# A nanobody against an archaeal CBS domain protein

A tyrosine on a β-strand, with a loop methionine nearby, marks this site on a CBS domain-containing protein from a Candidatus Bathyarchaeota archaeon. The binder is a 112-residue nanobody. Every structure and binding outcome here is computed, and none is measured.

Target sequence: MEIRKIMVKKVKTVPMDTSVQKAVKIMNKNRINCLVVTYDERIAGIITERDLLERVLEKGKDPKETAVSEIMTRQVLVGKPTMELVEASKFMFEKKVKKLPIMEKNRLVGIVTLTDIARATCVDEETMKLIKQLSNMHTV

Starting nanobody: EVQLVESGGGLVQAGGSLRLSCVASGITIRNNILAWYRQPPGNERDWVATIVGPYIIYADSVKGRFTVSRDNAKNTLYLQMNSLEPEDTATYYCWDNNNQIWGQGTLVTVSS

Predicted complex (target, then binder):
Amino acid sequence: MEIRKIMVKKVKTVPMDTSVQKAVKIMNKNRINCLVVTYDERIAGIITERDLLERVLEKGKDPKETAVSEIMTRQVLVGKPTMELVEASKFMFEKKVKKLPIMEKNRLVGIVTLTDIARATCVDEETMKLIKQLSNMHTV
Amino acid sequence: EVQLVESGGGLVQAGGSLRLSCVASGITIRNNILAWYRQPPGNERDWVATIVGPYIIYADSVKGRFTVSRDNAKNTLYLQMNSLEPEDTATYYCWDNNNQIWGQGTLVTVSS
Repeated sequence: MEIRKIMVKKVKTVPMDTSVQKAVKIMNKNRINCLVVTYDERIAGIITERDLLERVLEKGKDPKETAVSEIMTRQVLVGKPTMELVEASKFMFEKKVKKLPIMEKNRLVGIVTLTDIARATCVDEETMKLIKQLSNMHTV
Repeated sequence: EVQLVESGGGLVQAGGSLRLSCVASGITIRNNILAWYRQPPGNERDWVATIVGPYIIYADSVKGRFTVSRDNAKNTLYLQMNSLEPEDTATYYCWDNNNQIWGQGTLVTVSS
């Protein structure tokens, strides 16, 4: 089964010059813990809750005057929509990433999470509950 | 074949300058999101700078000392490093975000 079949296709994105404060409002409104930063429809980076803690709050930066491009994670590992679920999960596990943006011909076409893969392959209700609980825990 | 090849590394005294080159083949770098990373001995690869369209963004540790530029005619990305410190000692890598590829790296050693 290809990632295309299970990926979330409506990915929330912001431009590089978006303020951190506006980005956080978007994350809260949509109940998401990361936000894709784009330039000309390409992925320039990702902002996670960890990035906000380490690069904004810990550093004492003003969220109103700091652009997302200044603090985003820039080495964004991406997948292709034709990747098999097992291939994608192994890649994500080995690279310690919980979210994988999906690119096709230099365009962002979706995003997949470890929880999405687990849901698509899980045959055991009790295991699915555990996976959901683990996916909601704070990332170390 | 898509390939990135870094060069220009070497031994330099603290306070000195060095210019690294990253020559691309099989791709045109003009419109790509490109970056420099460095890996200090025994450590993980750290971000140095990124070029995205008109934006050039630097890590705090190198701001004011390092400058990124590109030469589209030579399909080459540059990193000009000034006021080098021993802490800048690392293998420097070029990264093309569009193609998800690394160069082989070039070693920079800054002696005190």

Numbering is sequential along each chain, not by an antibody scheme. Initially, binder CDR2 lies against target Y39, M16 and S69. CDR1 meets target R42 and A44, CDR3 reaches target R42, I43 and V76, and framework tryptophans rest on target R74 and Q75. Each round alters the best design so far, called the reference.

## The CDR2 and CDR3 contacts

Round 1 replaces I with V at position 57, and predicted affinity is essentially unchanged. The isoleucine rests against target S69, whereas the shorter valine only grazes S69 and M16, so the extra carbon seems to add little. The starting design remains the reference.

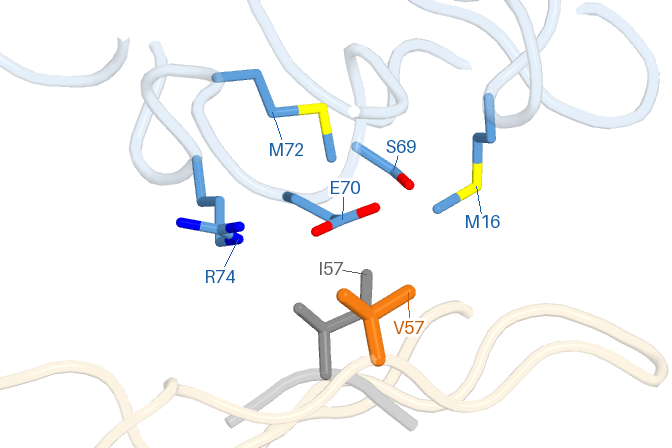
I to V at position 57, with the old side chain gray, the new one orange, and target residues including M16, S69 and E70 blue. Throughout, dashed lines are the polar contacts of just the one model drawn; the text counts only contacts that most of the models share.

Round 2 tries N to D at position 98. Predicted affinity is higher, and this becomes the reference. Both side chains lie against target R42, but aspartate adds a salt bridge to the positively charged arginine, which plausibly explains the gain.

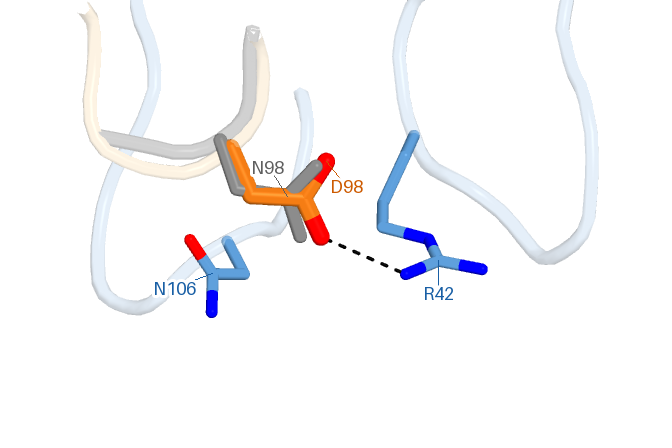
N to D at position 98, with target R42 and N106.

In round 3, V to A at position 52 gives much higher predicted affinity and is carried forward. Alanine keeps valine's contacts with target M16 and Y39. Elsewhere, binder I33 now reaches target Y39, binder Y55 meets target D17, and binder Y37 hydrogen-bonds to target Q75. Removing two methyl groups probably lets the surrounding surface settle closer.

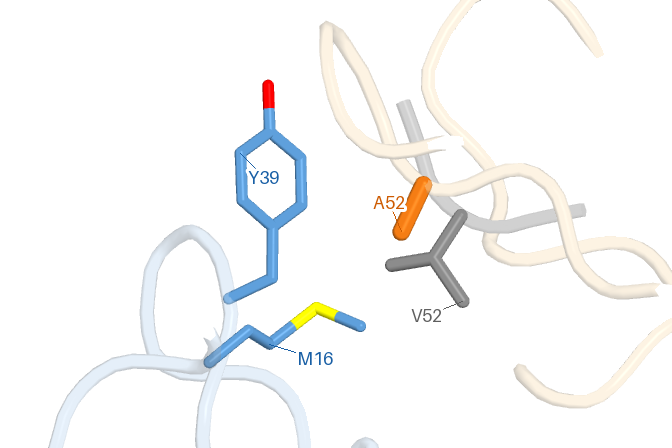
V to A at position 52, with target M16 and Y39.

## The loops along the target's strands

Round 4 combines I to P at position 33, P to L at 54, I to R at 57 and D to N at 98. Predicted affinity is much lower, so the reference stays. Binder positions 33 and 54 both lose target Y39, and the pose shifts. Salt bridges to target R42 and K61 disappear, as do hydrogen bonds from binder Y37 and N97. New hydrogen bonds from binder R57 and N98 apparently cannot compensate, though no single replacement can be blamed.

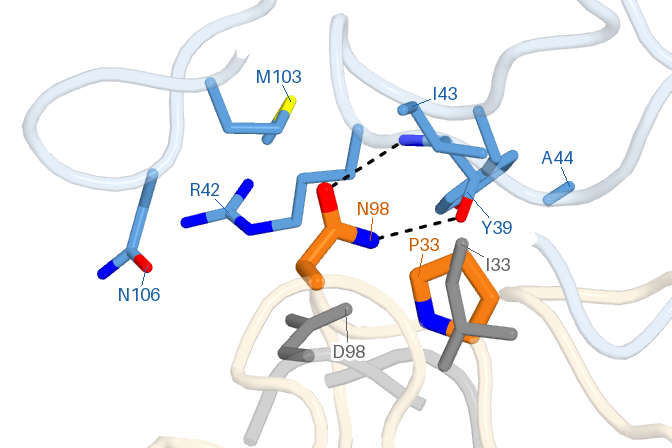
I to P at position 33 and D to N at 98, near target Y39, R42, I43 and A44.

Round 5 makes P to W at position 54, W to Q at 95, N to I at 97 and D to Y at 98. The set is dropped, with far lower predicted affinity. Binder Q95 hydrogen-bonds to target Q75, but the nonpolar side chain of binder I97 cannot keep asparagine's bond to the target I43 backbone. Binder W54 only brushes target Y39, and binder Y98 leaves target R42 for M103 and N106. Both loops appear to lose their fit.

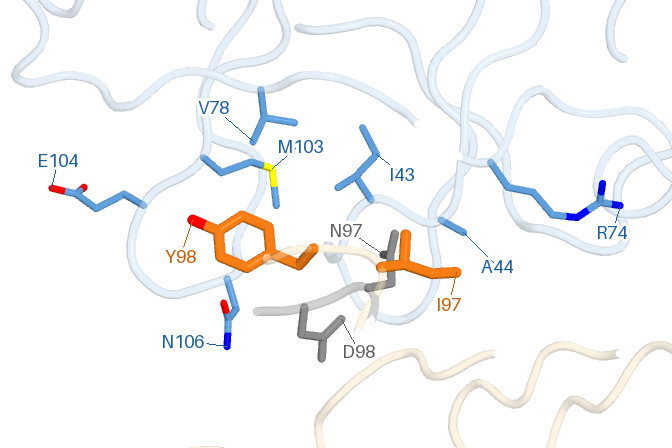
D to Y at position 98 and N to I at 97, near target I43, M103 and N106.

Round 6 brings P to I at position 54, I to L at 57, W to S at 95 and D to Y at 98. Again predicted affinity is much lower, and the reference holds. Binder I54 scarcely reaches target Y39, and the small serine loses tryptophan's contact with target Q75. Binder Y98 gains a hydrogen bond to the target I43 backbone, but salt bridges to target R42 and K61 vanish. The losses may act together.

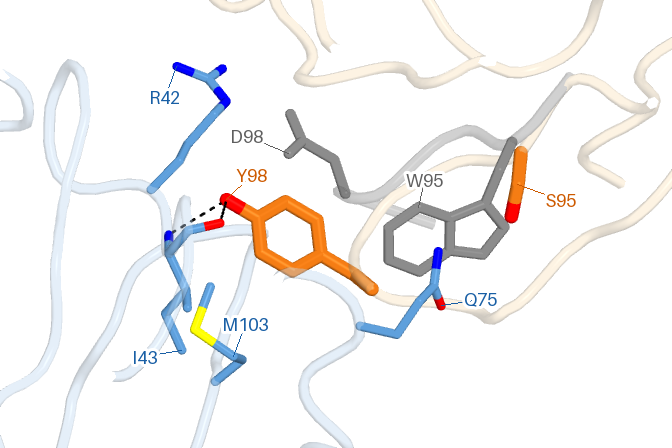
D to Y at position 98 and W to S at 95, with the old binder overlaid on the new pose beside target R42, I43, Q75 and M103.

## CDR1 and CDR2 side chains

Round 7, N to D at position 32, leaves predicted affinity about level and is not kept. The asparagine has no stable target contact, and aspartate only skims target R42 without forming a salt bridge. Mere proximity of opposite charges seems insufficient.

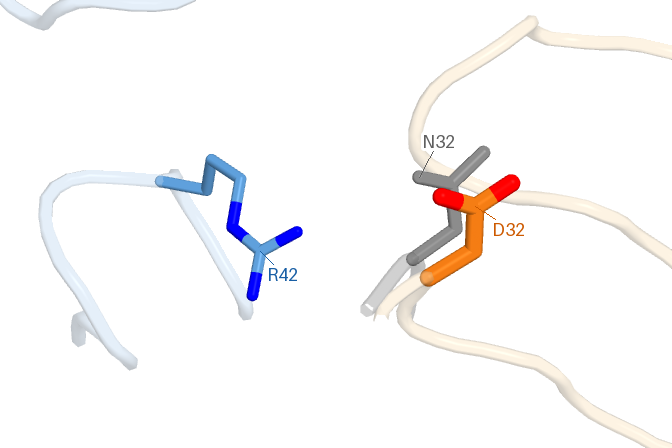
N to D at position 32, with target R42.

Round 8 tries A to Q at position 52. Predicted affinity is far lower, so alanine stays. Alanine sits against target M16 and Y39, whereas the glutamine variant cannot be placed reliably on the target. Together with round 3, this suggests there is little room here for a larger side chain.

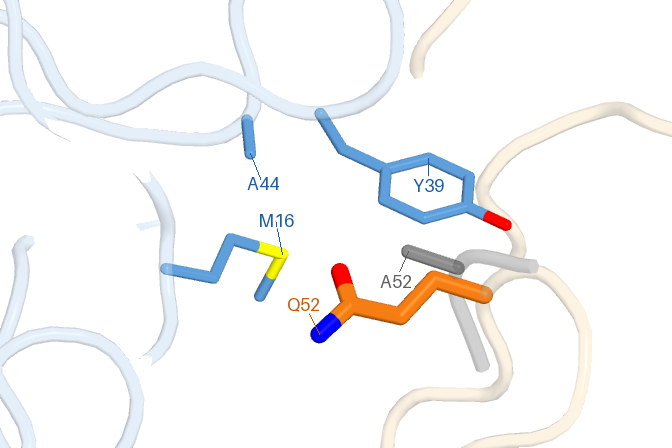
A to Q at position 52, with target M16, Y39 and A44.

With I to K at position 56, round 9 shows no appreciable change in predicted affinity, and the reference stands. Neither residue holds a target contact, which may explain the tolerance. A salt bridge appears between binder K63 and target E70 without evident benefit.

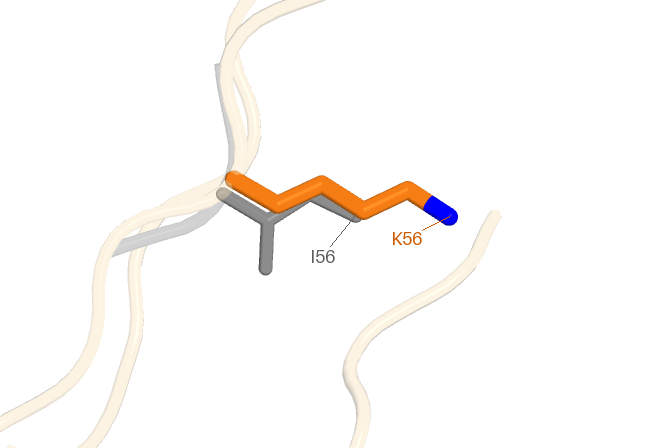
I to K at position 56, with no target residue near enough to draw.

## Around target R42, Y39 and I43

Round 10 replaces D with T at position 98. Predicted affinity is similar, and aspartate is retained. Threonine loses the salt bridge but still lies against target R42 and also reaches target N106. In this background, the negative charge appears dispensable.

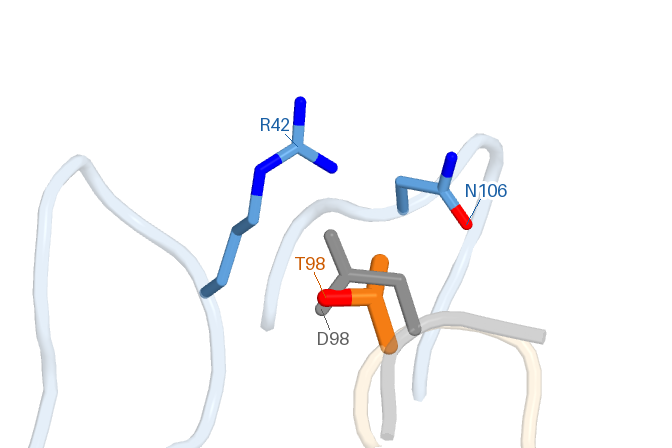
D to T at position 98, with target R42 and N106.

Round 11 combines A to L at position 52, W to S at 95, N to F at 97 and D to Q at 98. Much lower predicted affinity rules the set out. The nanobody adopts a different pose: its L52 meets target I117 and A118 instead of M16 and Y39, its F97 meets target L114, and its S95 has no stable partner. Crowding at position 52 would fit earlier rounds, but this set cannot isolate it.

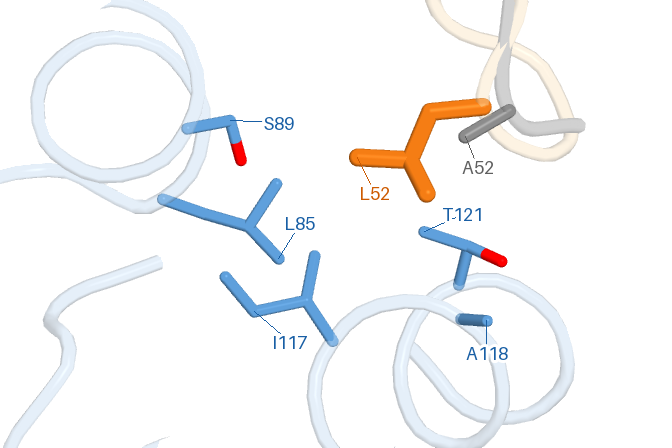
A to L at position 52, with the old binder overlaid on the new pose near target I117 and A118.

In round 12, G to Y at position 53 hardly moves predicted affinity, so glycine stays. The new residue's backbone hydrogen-bonds to target Y39, which glycine only grazes, while binder P54 loses its contact with that tyrosine. Gain and loss may cancel.

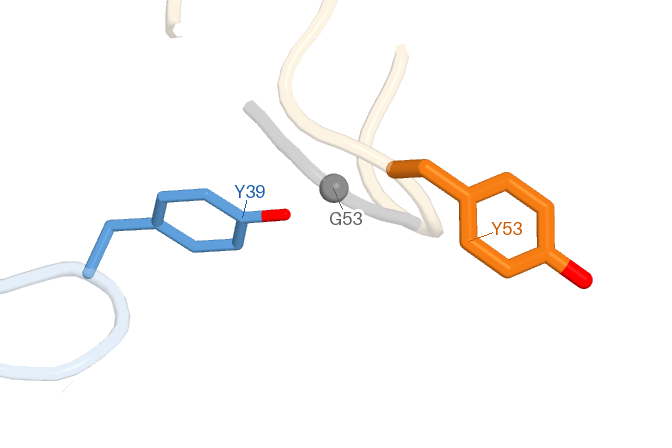
G to Y at position 53, with target Y39.

Round 13 tests Q to M at position 100. Predicted affinity is comparable, and the reference is unchanged. A faint contact with target V76 and V78 becomes a faint one with L77, suggesting a peripheral position. Elsewhere, binder K63 pairs with target E70, while binder Y37 loses its bond to target Q75.

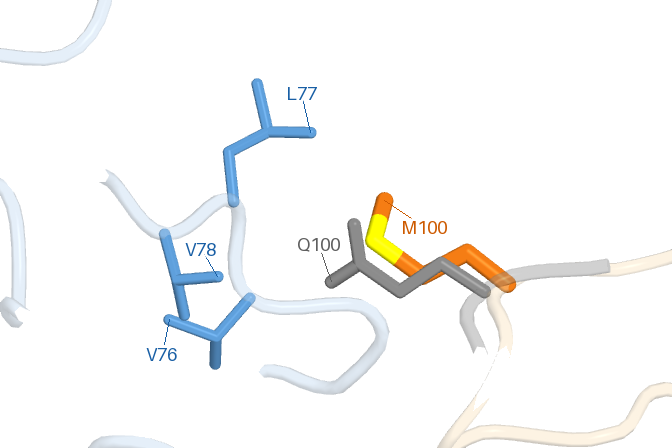
Q to M at position 100, with target V76, L77 and V78.

For round 14, N to S at position 97, predicted affinity is lower and asparagine stays. Asparagine hydrogen-bonds to the target I43 backbone, while serine only brushes target I43 and R74. Serine is also polar, but probably too short to make the bond.

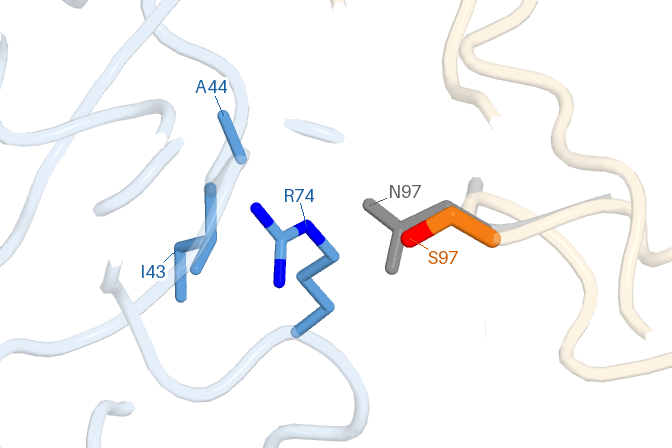
N to S at position 97, with target I43, A44 and R74.

## The CDR1 flank and the CDR2 loop

Round 15 makes I to L at position 29, R to S at 30, I to V at 57 and D to N at 98. Predicted affinity is higher, and all four enter the reference. Positions 29 and 30 have no stable target contact before or after. Binder V57 keeps the contacts with target S69 and E70, and binder N98 stays against target R42 without the salt bridge. These contacts do not explain the gain, and no one replacement can be credited.

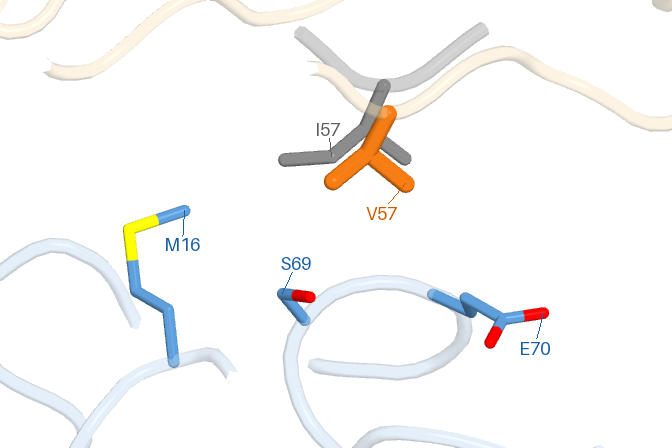
I to V at position 57, with target M16, S69 and E70.

Round 16 combines A to V at position 52, G to L at 53, Y to D at 55 and V to K at 57. Predicted affinity is far lower, and the set is discarded. No reliable pose emerges, so new contacts cannot be read. Added bulk at position 52 may contribute, as may trading the ring that covers target M16, D17 and Y39 for an acid near the acidic D17.

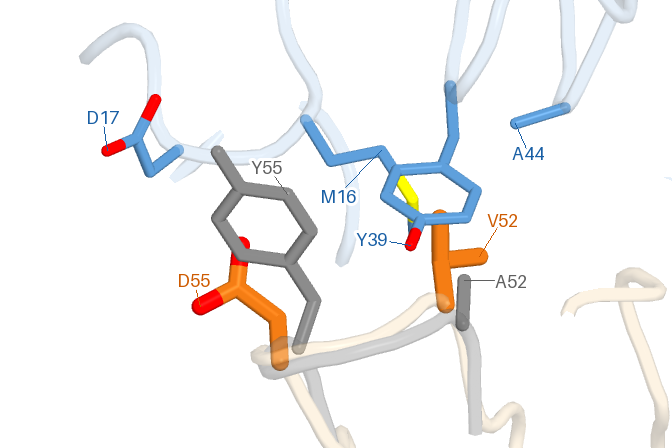
A to V at position 52 and Y to D at 55, with the variant overlaid on the earlier pose beside target M16, D17, Y39 and A44.

## The whole interface

The best design comes from round 15, with a confidently modelled interface and much higher predicted affinity than the start. It differs by L29, S30, A52 and V57, with position 98 back to asparagine.

Final nanobody: EVQLVESGGGLVQAGGSLRLSCVASGITLSNNILAWYRQPPGNERDWVATIAGPYIVYADSVKGRFTVSRDNAKNTLYLQMNSLEPEDTATYYCWDNNNQIWGQGTLVTVSS

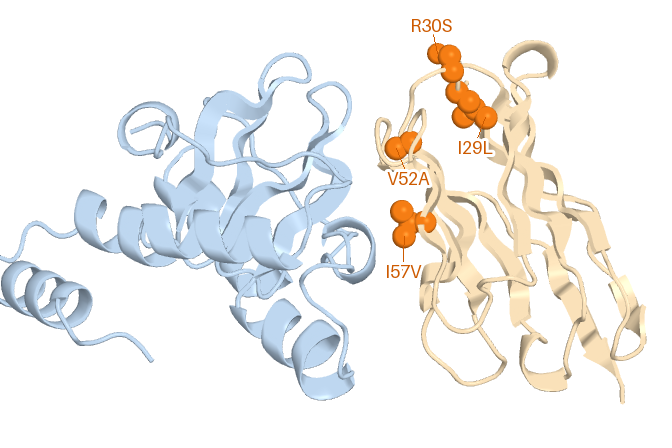
The final complex, with the target pale blue, the binder pale orange, and side chains that differ from the start as orange spheres.

The predictions favor a close fit over target M16 and Y39, with a small alanine at binder position 52. They also favor asparagine at binder position 97, long enough to hydrogen-bond to the target I43 backbone. Single replacements support both preferences.

Binder I33, P54 and Y55 supply nonpolar and aromatic surface around target Y39, and binder W95 covers target Q75. These look worth keeping, although they are only ever changed in groups. Binder position 98 accepts N, D or T against target R42, with aspartate's advantage seen only in the starting background, and position 57 accepts I or V. The predictions argue against enlarging position 52, shortening position 97, or disturbing several contacts around target Y39 and I43 at once.